Designing a minibinder for a Chryseobacterium DUF4325 domain-containing protein

The starting design is a helical minibinder of 85 residues, and the target is a DUF4325 domain-containing protein from Chryseobacterium, possibly just one domain of it. All structures and binding outcomes here are computed, and none has been tested by experiment.

Target sequence: MRKIKINIGGKERVAKLGLGFLEQLTKSENISIIDFLKKFETETLFILPKMLFHSISYNDKIEGLEIDYKLSDVYDWVDDLGIQHETIINFNSAFAESIRTHIPNEEGKKVPQKKVEKK

Starting design: SLEERKEELEEEFEEKAEEVEEEIEKMKETGKGKEKLIELLEDYAKVTKELMKFLKENGLYVEQALTFMEYFNIYLRVIKVLKSN

Folding the sequences together gives this model.
């Protein structure tokens, strides 16, 4: 499971990236995993604060920490930093690395051998 | 083959990413090259769109998302350096 430290919203927070965070995000937003992945093409600016909120709140929940912020606060935190801030760029990289390590048989690059058989 | 086509698109995507990154560094050092950087970013966007279309058409949605995230991070770095100059 990937955890990263993120300075945002006035303090150091921990985001946990992986299947638990993805389950929380997709259930909360009432969308499938596939629809979530497709949103990166079209709604990047709005999906990013949701990714931050769910990855941070998921970690706080399993650590037994108080969640005293809501999604609208996370939008404000991103506005305050600026979308091009290194914190945001690093978070995007950590998300990508986490997803890449959870892809089972492709390592993220190859189409499965289809043919194969022959004939 | 699908694998060969995927590799071609990925190589082109990576080559353009490197070209954009090199021009970002030149602009950080000299404060010049804005027009070239914008041209390179436009080319990178086109190559990215082609790779993402291929990935989506073949049901490779995780790779599609990863490709966009890599493009988006480079795009953000371009915006950052343009605002600094």
């Amino acid at each position: 499971m990937r955890k990263i430290k993120i300075n945002i919203g006035g303090k150091e927070r921990v985001a946990k990236l992986g299947l638990g965070f993805l389950e929380q995000l997709t259930k909360s937003e009432n969308i499938s995993i596939i629809d979530f992945l497709k949103k990166f093409e079209t709604e990047t600016l709005f999906i990013l604060p949701k990714m931050l909120f769910h990855s941070i709140s998921y970690n706080d929940k399993i650590e037994g920490l108080e969640i005293d912020y809501k999604l609208s606060d996370v939008y404000d935190w991103v506005d305050d930093l600026g979308i091009q801030h290194e914190t945001i760029i690093n978070f995007n990289s950590a998300f990508a690395e986490s997803i890449r390590t959870h892809i089972p048989n492709e390592e993220g690059k190859k189409v499965p051998q289809k043919k194969v058989e022959k004939k | 083959s699908l694998e060969e086509r995927k590799e071609e698109l990925e190589e082109e995507f990576e080559e353009k990413a490197e070209e954009v990154e090199e021009e970002i560094e030149k602009m950080k050092e000299t404060g010049k090259g804005k027009e070239k950087l914008i041209e390179l970013l436009e080319d990178y966007a086109k190559v990215t769109k082609e790779l993402m279309k291929f990935l989506k058409e073949n049901g490779l949605y995780v790779e599609q998302a990863l490709t966009f995230m890599e493009y988006f991070n480079i795009y953000l770095r371009v915006i950052k350096v343009l605002k600094s100059n």

The binder lays its third helix along the target. Near the start of that helix, Tyr61 rests on target Ile34 and Lys38. In the middle, Ala65, Phe68 and Met69 meet target Phe40, and Asn73 hydrogen bonds to target Asn92, Ser93 and the backbone of Ile89. Farther along, Leu76 lies against target Ile83, Gln84 and Ile89. The target's Glu41 receives a hydrogen bond from binder Gln64 and a salt bridge from Lys56 in the second helix.

Each variant is built from the best design so far and compared with it.

1. What does Y61S/Q64A, in the third helix, do to binding? Prediction: affinity is higher. Binder Ser61 only grazes target Ile34 and Lys38, and Ala64 gives up the hydrogen bond to target Glu41. Binder Met69 trades target Asn92 for Ala96. With mostly losses on view, the contacts do not explain the gain. Both substitutions are carried forward.

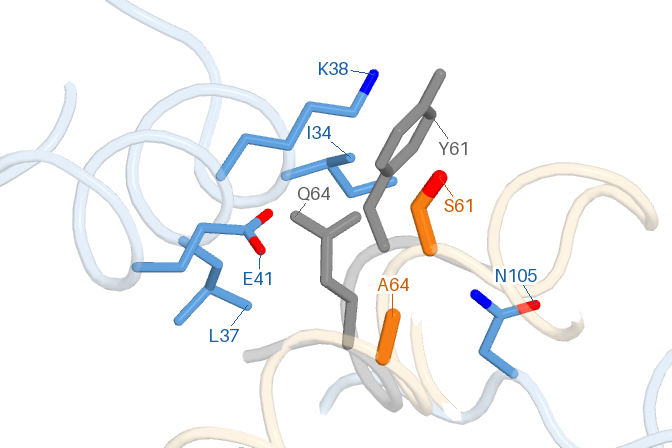
Y61S/Q64A near target Ile34, Lys38 and Glu41, with old side chains gray, new ones orange and target residues blue. The close-ups each come from a single predicted structure, whose polar contacts are dashed; a bond that most other predictions lack is treated as absent in the text.

2. How does F68Y/L76K fare? Prediction: binding is much weaker, and no reliable pose emerges. Binder Phe68 lay against target Phe40 and Glu41, and Leu76 against target Ile83, Gln84 and Ile89. An added hydroxyl or a charge beside the isoleucines could be costly, but the two effects cannot be separated.

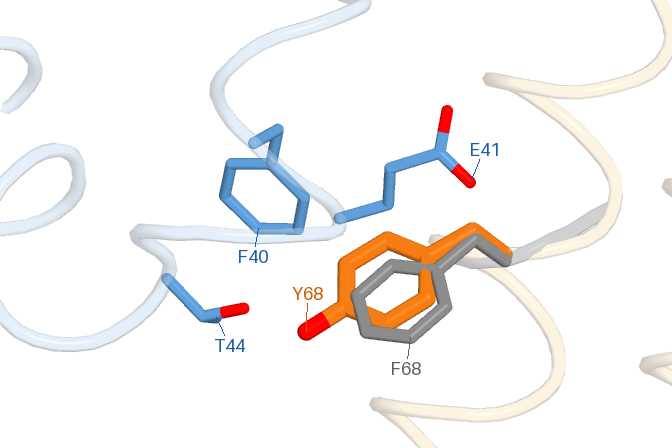
F68Y laid onto the earlier design's pose, with target Phe40, Glu41 and Thr44.

3. What follows from G59Y/N73L? Prediction: affinity falls steeply, and the binder's placement is uncertain. Leucine cannot make the side-chain hydrogen bonds that binder Asn73 formed with target Ile89, Asn92 and Ser93. That is a plausible cause, though replacing the loop glycine could also strain the binder.

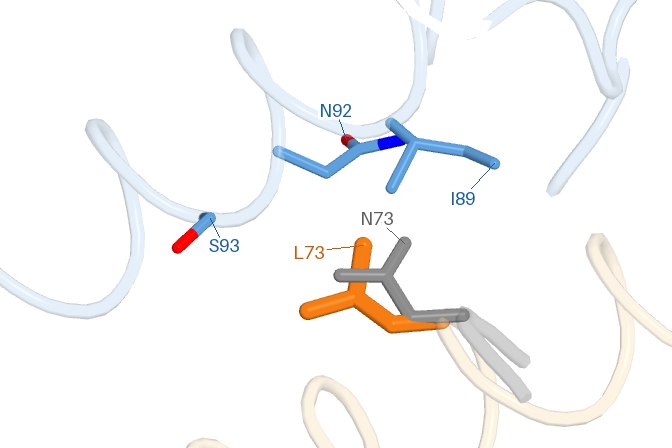
N73L with target Ile89, Asn92 and Ser93.

4. What is the effect of G59D/L66Y? Prediction: the pair weakens binding. Binder Tyr66 loses leucine's contact with target Ala96 and hydrogen bonds to the backbone of target Ile99 and Ile103, while Asp59 hardly reaches the target. The pose moves, and binder Asn73 loses its bonds to target Ile89 and Asn92, which may outweigh the new ones.

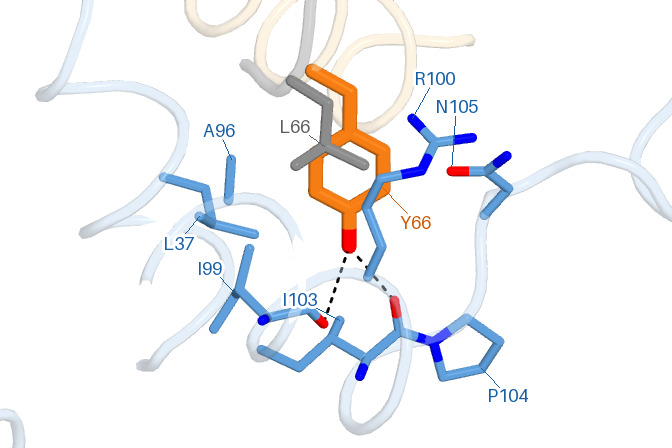
L66Y with target Ala96, Ile99, Arg100 and Ile103.

5. How does K6R/M52H, in the first two helices, compare? Prediction: affinity is about the same. Binder position 6 makes no lasting contact with either side chain. His52 keeps methionine's contact with target Glu41 and adds a hydrogen bond, without evident benefit. Neither substitution is kept.

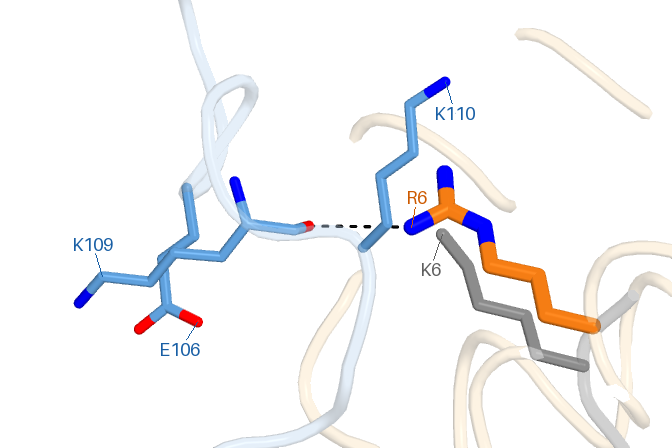
K6R with target Glu106, Lys109 and Lys110.

6. What happens with S61Y/E63M/A65F/K80R? Prediction: these substitutions strengthen binding. Where binder Ala65 packed only against target Leu37, Phe65 also reaches Phe40, Phe95 and Ile99, a hydrophobic cluster well suited to an aromatic ring. Binder Tyr61 again covers target Ile34 and Lys38, the backbone of binder residues 61 to 63 hydrogen bonds to target Glu106, and Arg80 adds contact with target Glu86. Filling the cluster probably helps, but no substitution is isolated. All four enter the best design so far.

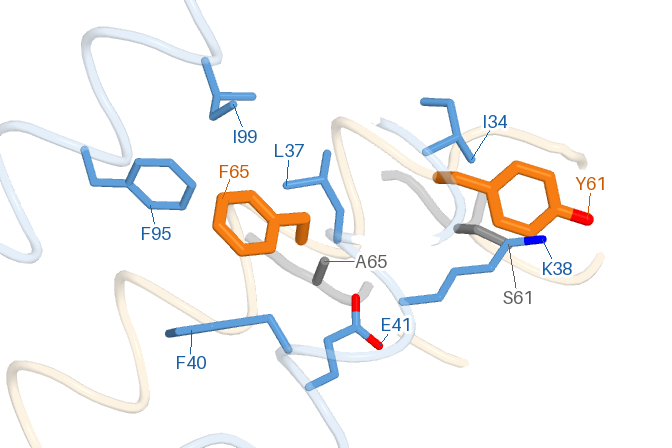
A65F and S61Y with target Ile34, Leu37, Lys38, Phe40, Phe95 and Ile99.

7. What does L2I/L40K/M52R/N58Q bring? Prediction: binding is essentially unchanged. Binder Arg52 forms a salt bridge with target Glu41 in place of methionine's packing. Binder positions 2 and 58 let go of target Val111, and binder position 40 stays out of contact. These exchanges appear minor or cancel out, and the variant is set aside.

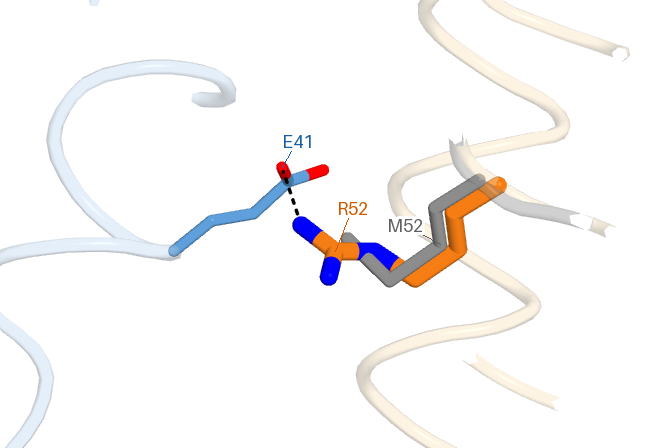
M52R with target Glu41.

8. Where does L60D/K83F leave affinity? Prediction: it is lower. Leu60, in the binder's loop, rested on target Glu106 and Lys109, whereas Asp60 makes no lasting contact. Nor does binder Phe83. The pose shifts and binder Val62 also loses target Glu106, perhaps because aspartate repels that glutamate.

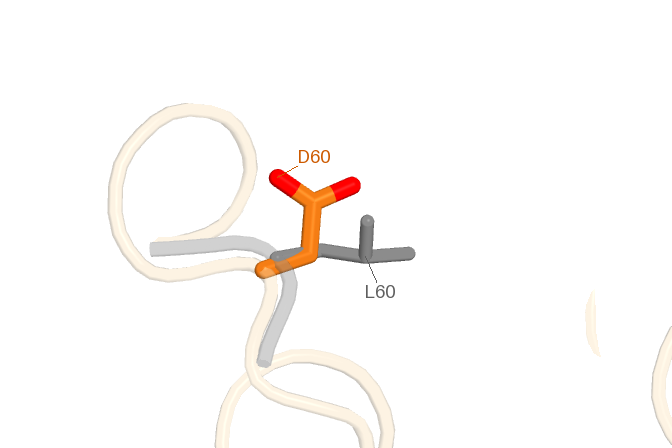
L60D, with the old binder laid onto the new pose and no target residue near enough to draw.

9. How does binding respond to A64S/M69I? Prediction: it strengthens. Binder Ser64 hydrogen bonds to target Glu41, which alanine only brushed, and the backbone of binder Phe65 bonds to it too. Binder Ile69 meets target Phe40, Asn92 and Ala96 just as methionine did. The small hydroxyl, the less flexible isoleucine or both may help. This becomes the best design so far.

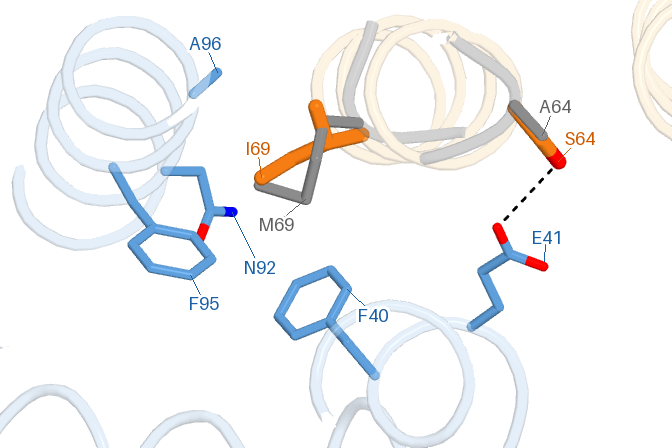
M69I and A64S with target Phe40, Glu41, Asn92 and Ala96.

10. What comes of E3D/K83L, near the binder's two ends? Prediction: affinity drops. Binder position 3 moves from target Lys110 to Val111, and Leu83 settles against target Gln84, which lysine scarcely touched. These small changes offer no clear explanation.

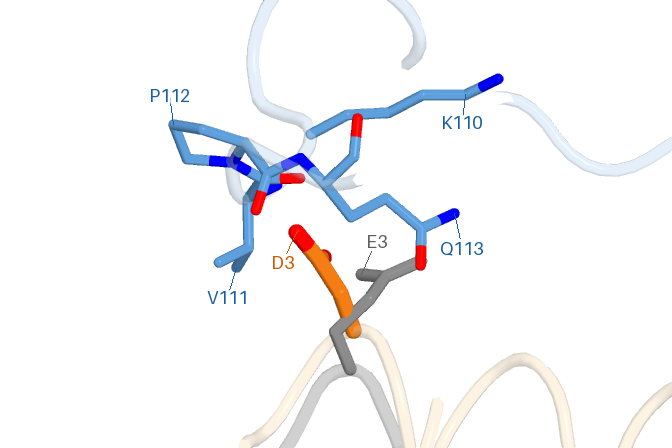
E3D with target Lys110 and Val111.

11. How does M52R/N58Q/M63E/I69M perform? Prediction: binding is weaker. Binder Arg52 pairs with target Glu41, but Ser64 loses its hydrogen bond there. Binder Glu63 loses a faint contact with target Glu106, and Met69 keeps isoleucine's partners. Since M52R and N58Q were part of a neutral variant, suspicion leans toward M63E or I69M.

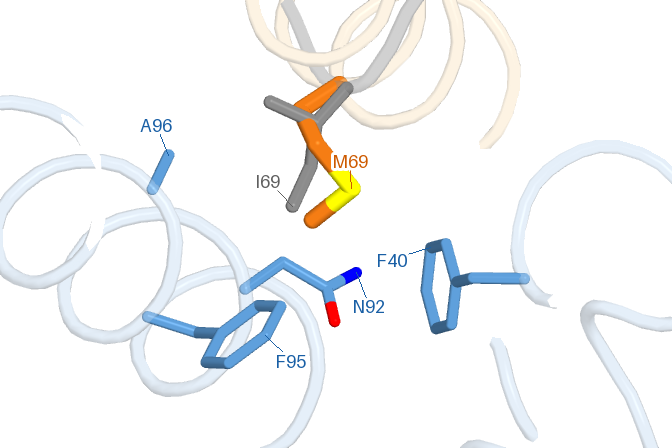
I69M with target Phe40, Asn92 and Ala96.

12. What does N73Q/L76Y do? Prediction: it weakens binding greatly. Binder Gln73 still hydrogen bonds to target Ser93 and the Ile89 backbone but loses Asn92. Binder Tyr76 keeps target Ile83 and Gln84 but loses Ile89. Both side chains are longer, which suggests that this stretch needs a close match in size.

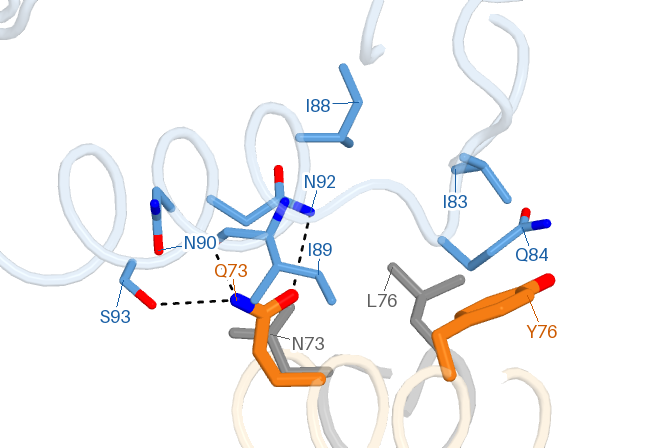
N73Q/L76Y with target Ile83, Gln84, Ile89, Asn92 and Ser93.

13. What is the result of K56Y/V62K/F65L/K83Y? Prediction: affinity is far lower, with no dependable pose. The variant removes binder Lys56, which formed a salt bridge with target Glu41, and replaces Val62, which lay against target Glu106. It also takes the ring of binder Phe65 out of the hydrophobic cluster. Any of these could contribute.

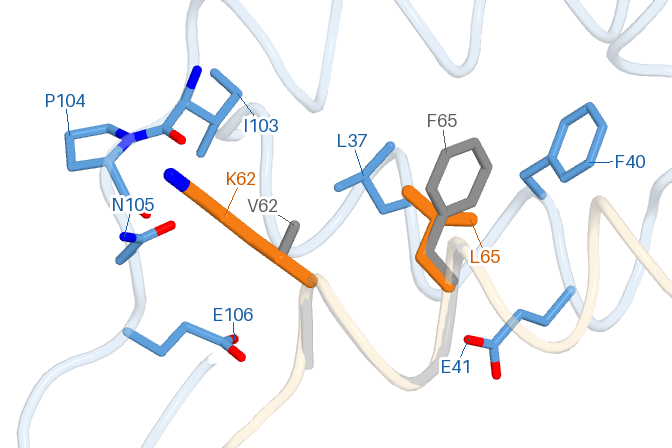
F65L and V62K laid onto the earlier design's pose, with target Leu37, Phe40, Glu41 and Glu106.

14. How does V47A/F68H measure up? Prediction: affinity holds roughly level. Binder position 47 lies outside the interface. His68 packs against target Phe40 and Glu41 as phenylalanine did, and hydrogen bonds to target Thr44, so a smaller polar ring seems acceptable here. The best design so far keeps Val47 and Phe68.

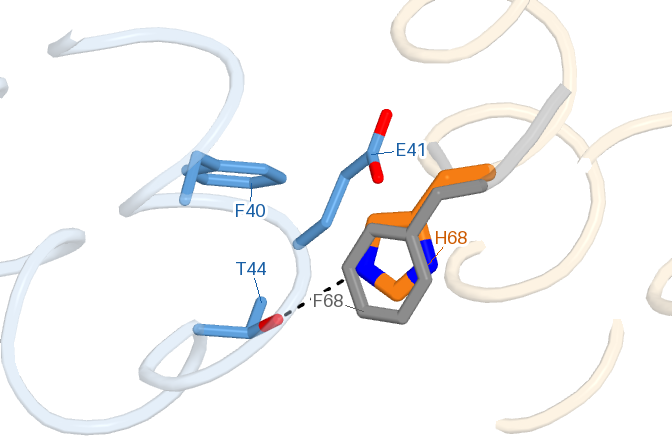
F68H with target Phe40, Glu41 and Thr44.

15. What changes with F68L/I69F? Prediction: binding weakens sharply. Binder Leu68 loses target Phe40 and Thr44. Binder Phe69 reaches farther than isoleucine, to target Met51 and Phe95, yet the hydrogen bonds from binder residues 64 and 65 to target Glu41 disappear. The bulky ring may crowd the interface, or the ring at 68 may be missed.

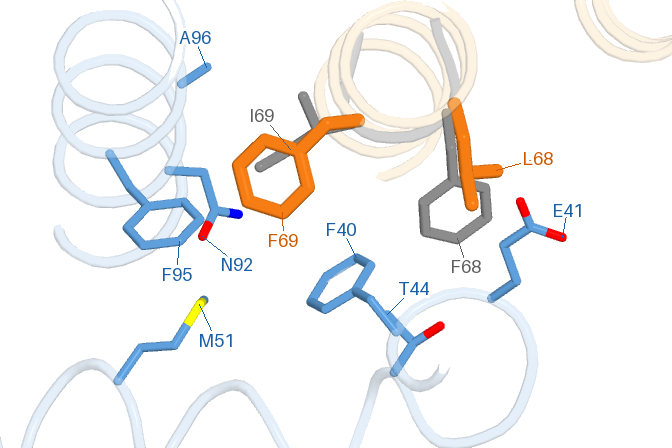
I69F and F68L with target Phe40, Glu41, Thr44, Met51 and Phe95.

16. How does S64R/F65L/L76F/R80E turn out? Prediction: affinity is much lower. Binder Arg64 gains a salt bridge to target Glu41, but the pose moves and binder Lys56 loses its own. Binder Leu65 no longer reaches target Ile99, Phe76 loses target Ile89, and Glu80 cannot pair with target Glu86 as arginine did. The cost may be spread across these sites.

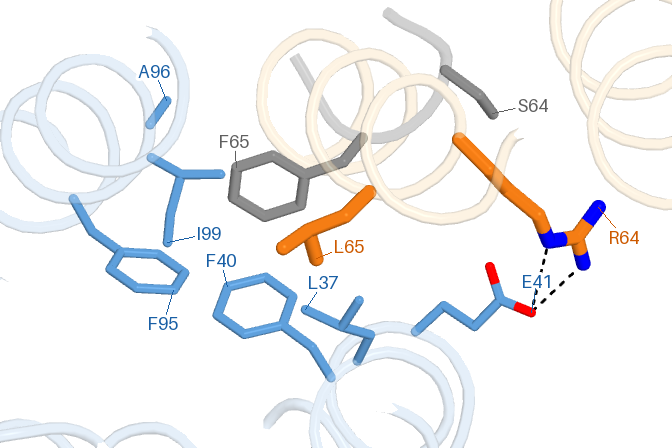
F65L and S64R with target Leu37, Phe40, Glu41, Phe95 and Ile99.

17. What effect does K6Q/F65E have? Prediction: binding is far weaker. Binder Glu65 loses the ring's contacts with target Phe40, Phe95 and Ile99 and puts a negative charge beside target Glu41. Binder Tyr61 also comes away from target Ile34 and Lys38. Binder Gln6 only skims the target, so F65E is the likelier cause.

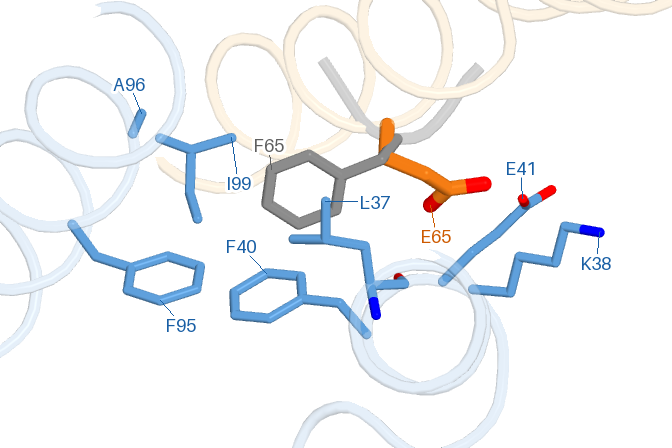
F65E with target Leu37, Lys38, Phe40, Glu41, Phe95 and Ile99.

The best design overall is variant 9, which differs from the start by E63M/Q64S/A65F/M69I/K80R. Its predicted affinity is far higher than the starting design's, and its interface is modelled with confidence.

Final design: SLEERKEELEEEFEEKAEEVEEEIEKMKETGKGKEKLIELLEDYAKVTKELMKFLKENGLYVMSFLTFIEYFNIYLRVIRVLKSN

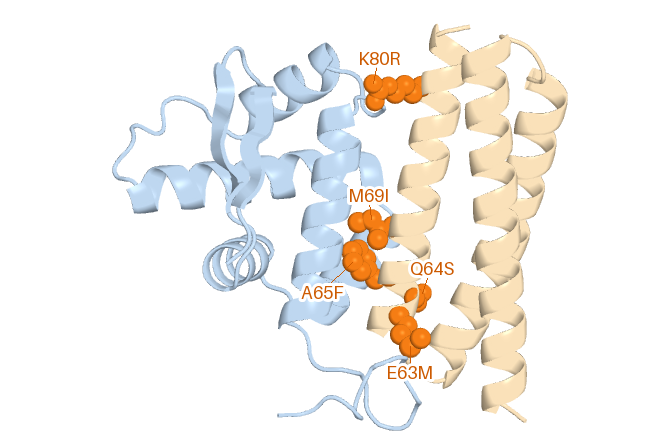
The whole final complex, with the target pale blue, the binder pale orange and side chains that differ from the start as orange spheres.

What does this target want from a binder? The predictions favor a third helix that fits it closely, though substitutions came in groups and each position's role is inferred. At the center, they favor phenylalanine at binder position 65 against target Leu37, Phe40, Phe95 and Ile99, isoleucine at 69, and a phenylalanine or histidine ring at 68. Farther along, they favor keeping binder Asn73 for its hydrogen bonds to target Ile89, Asn92 and Ser93, and Leu76 against target Ile83 and Ile89.

Around this core, the favored design meets target Glu41 with Lys56 and Ser64, target Glu86 with Arg80, and target Glu106 with Leu60 and the backbone of residues 61 and 62. Further polar contacts to Glu41 from binder position 52 bring no predicted gain. The predictions argue against acidic side chains at binder positions 60, 65 and 80, a smaller side chain at 65, and bulkier ones at 66, 69, 73 and 76, even where they make new contacts.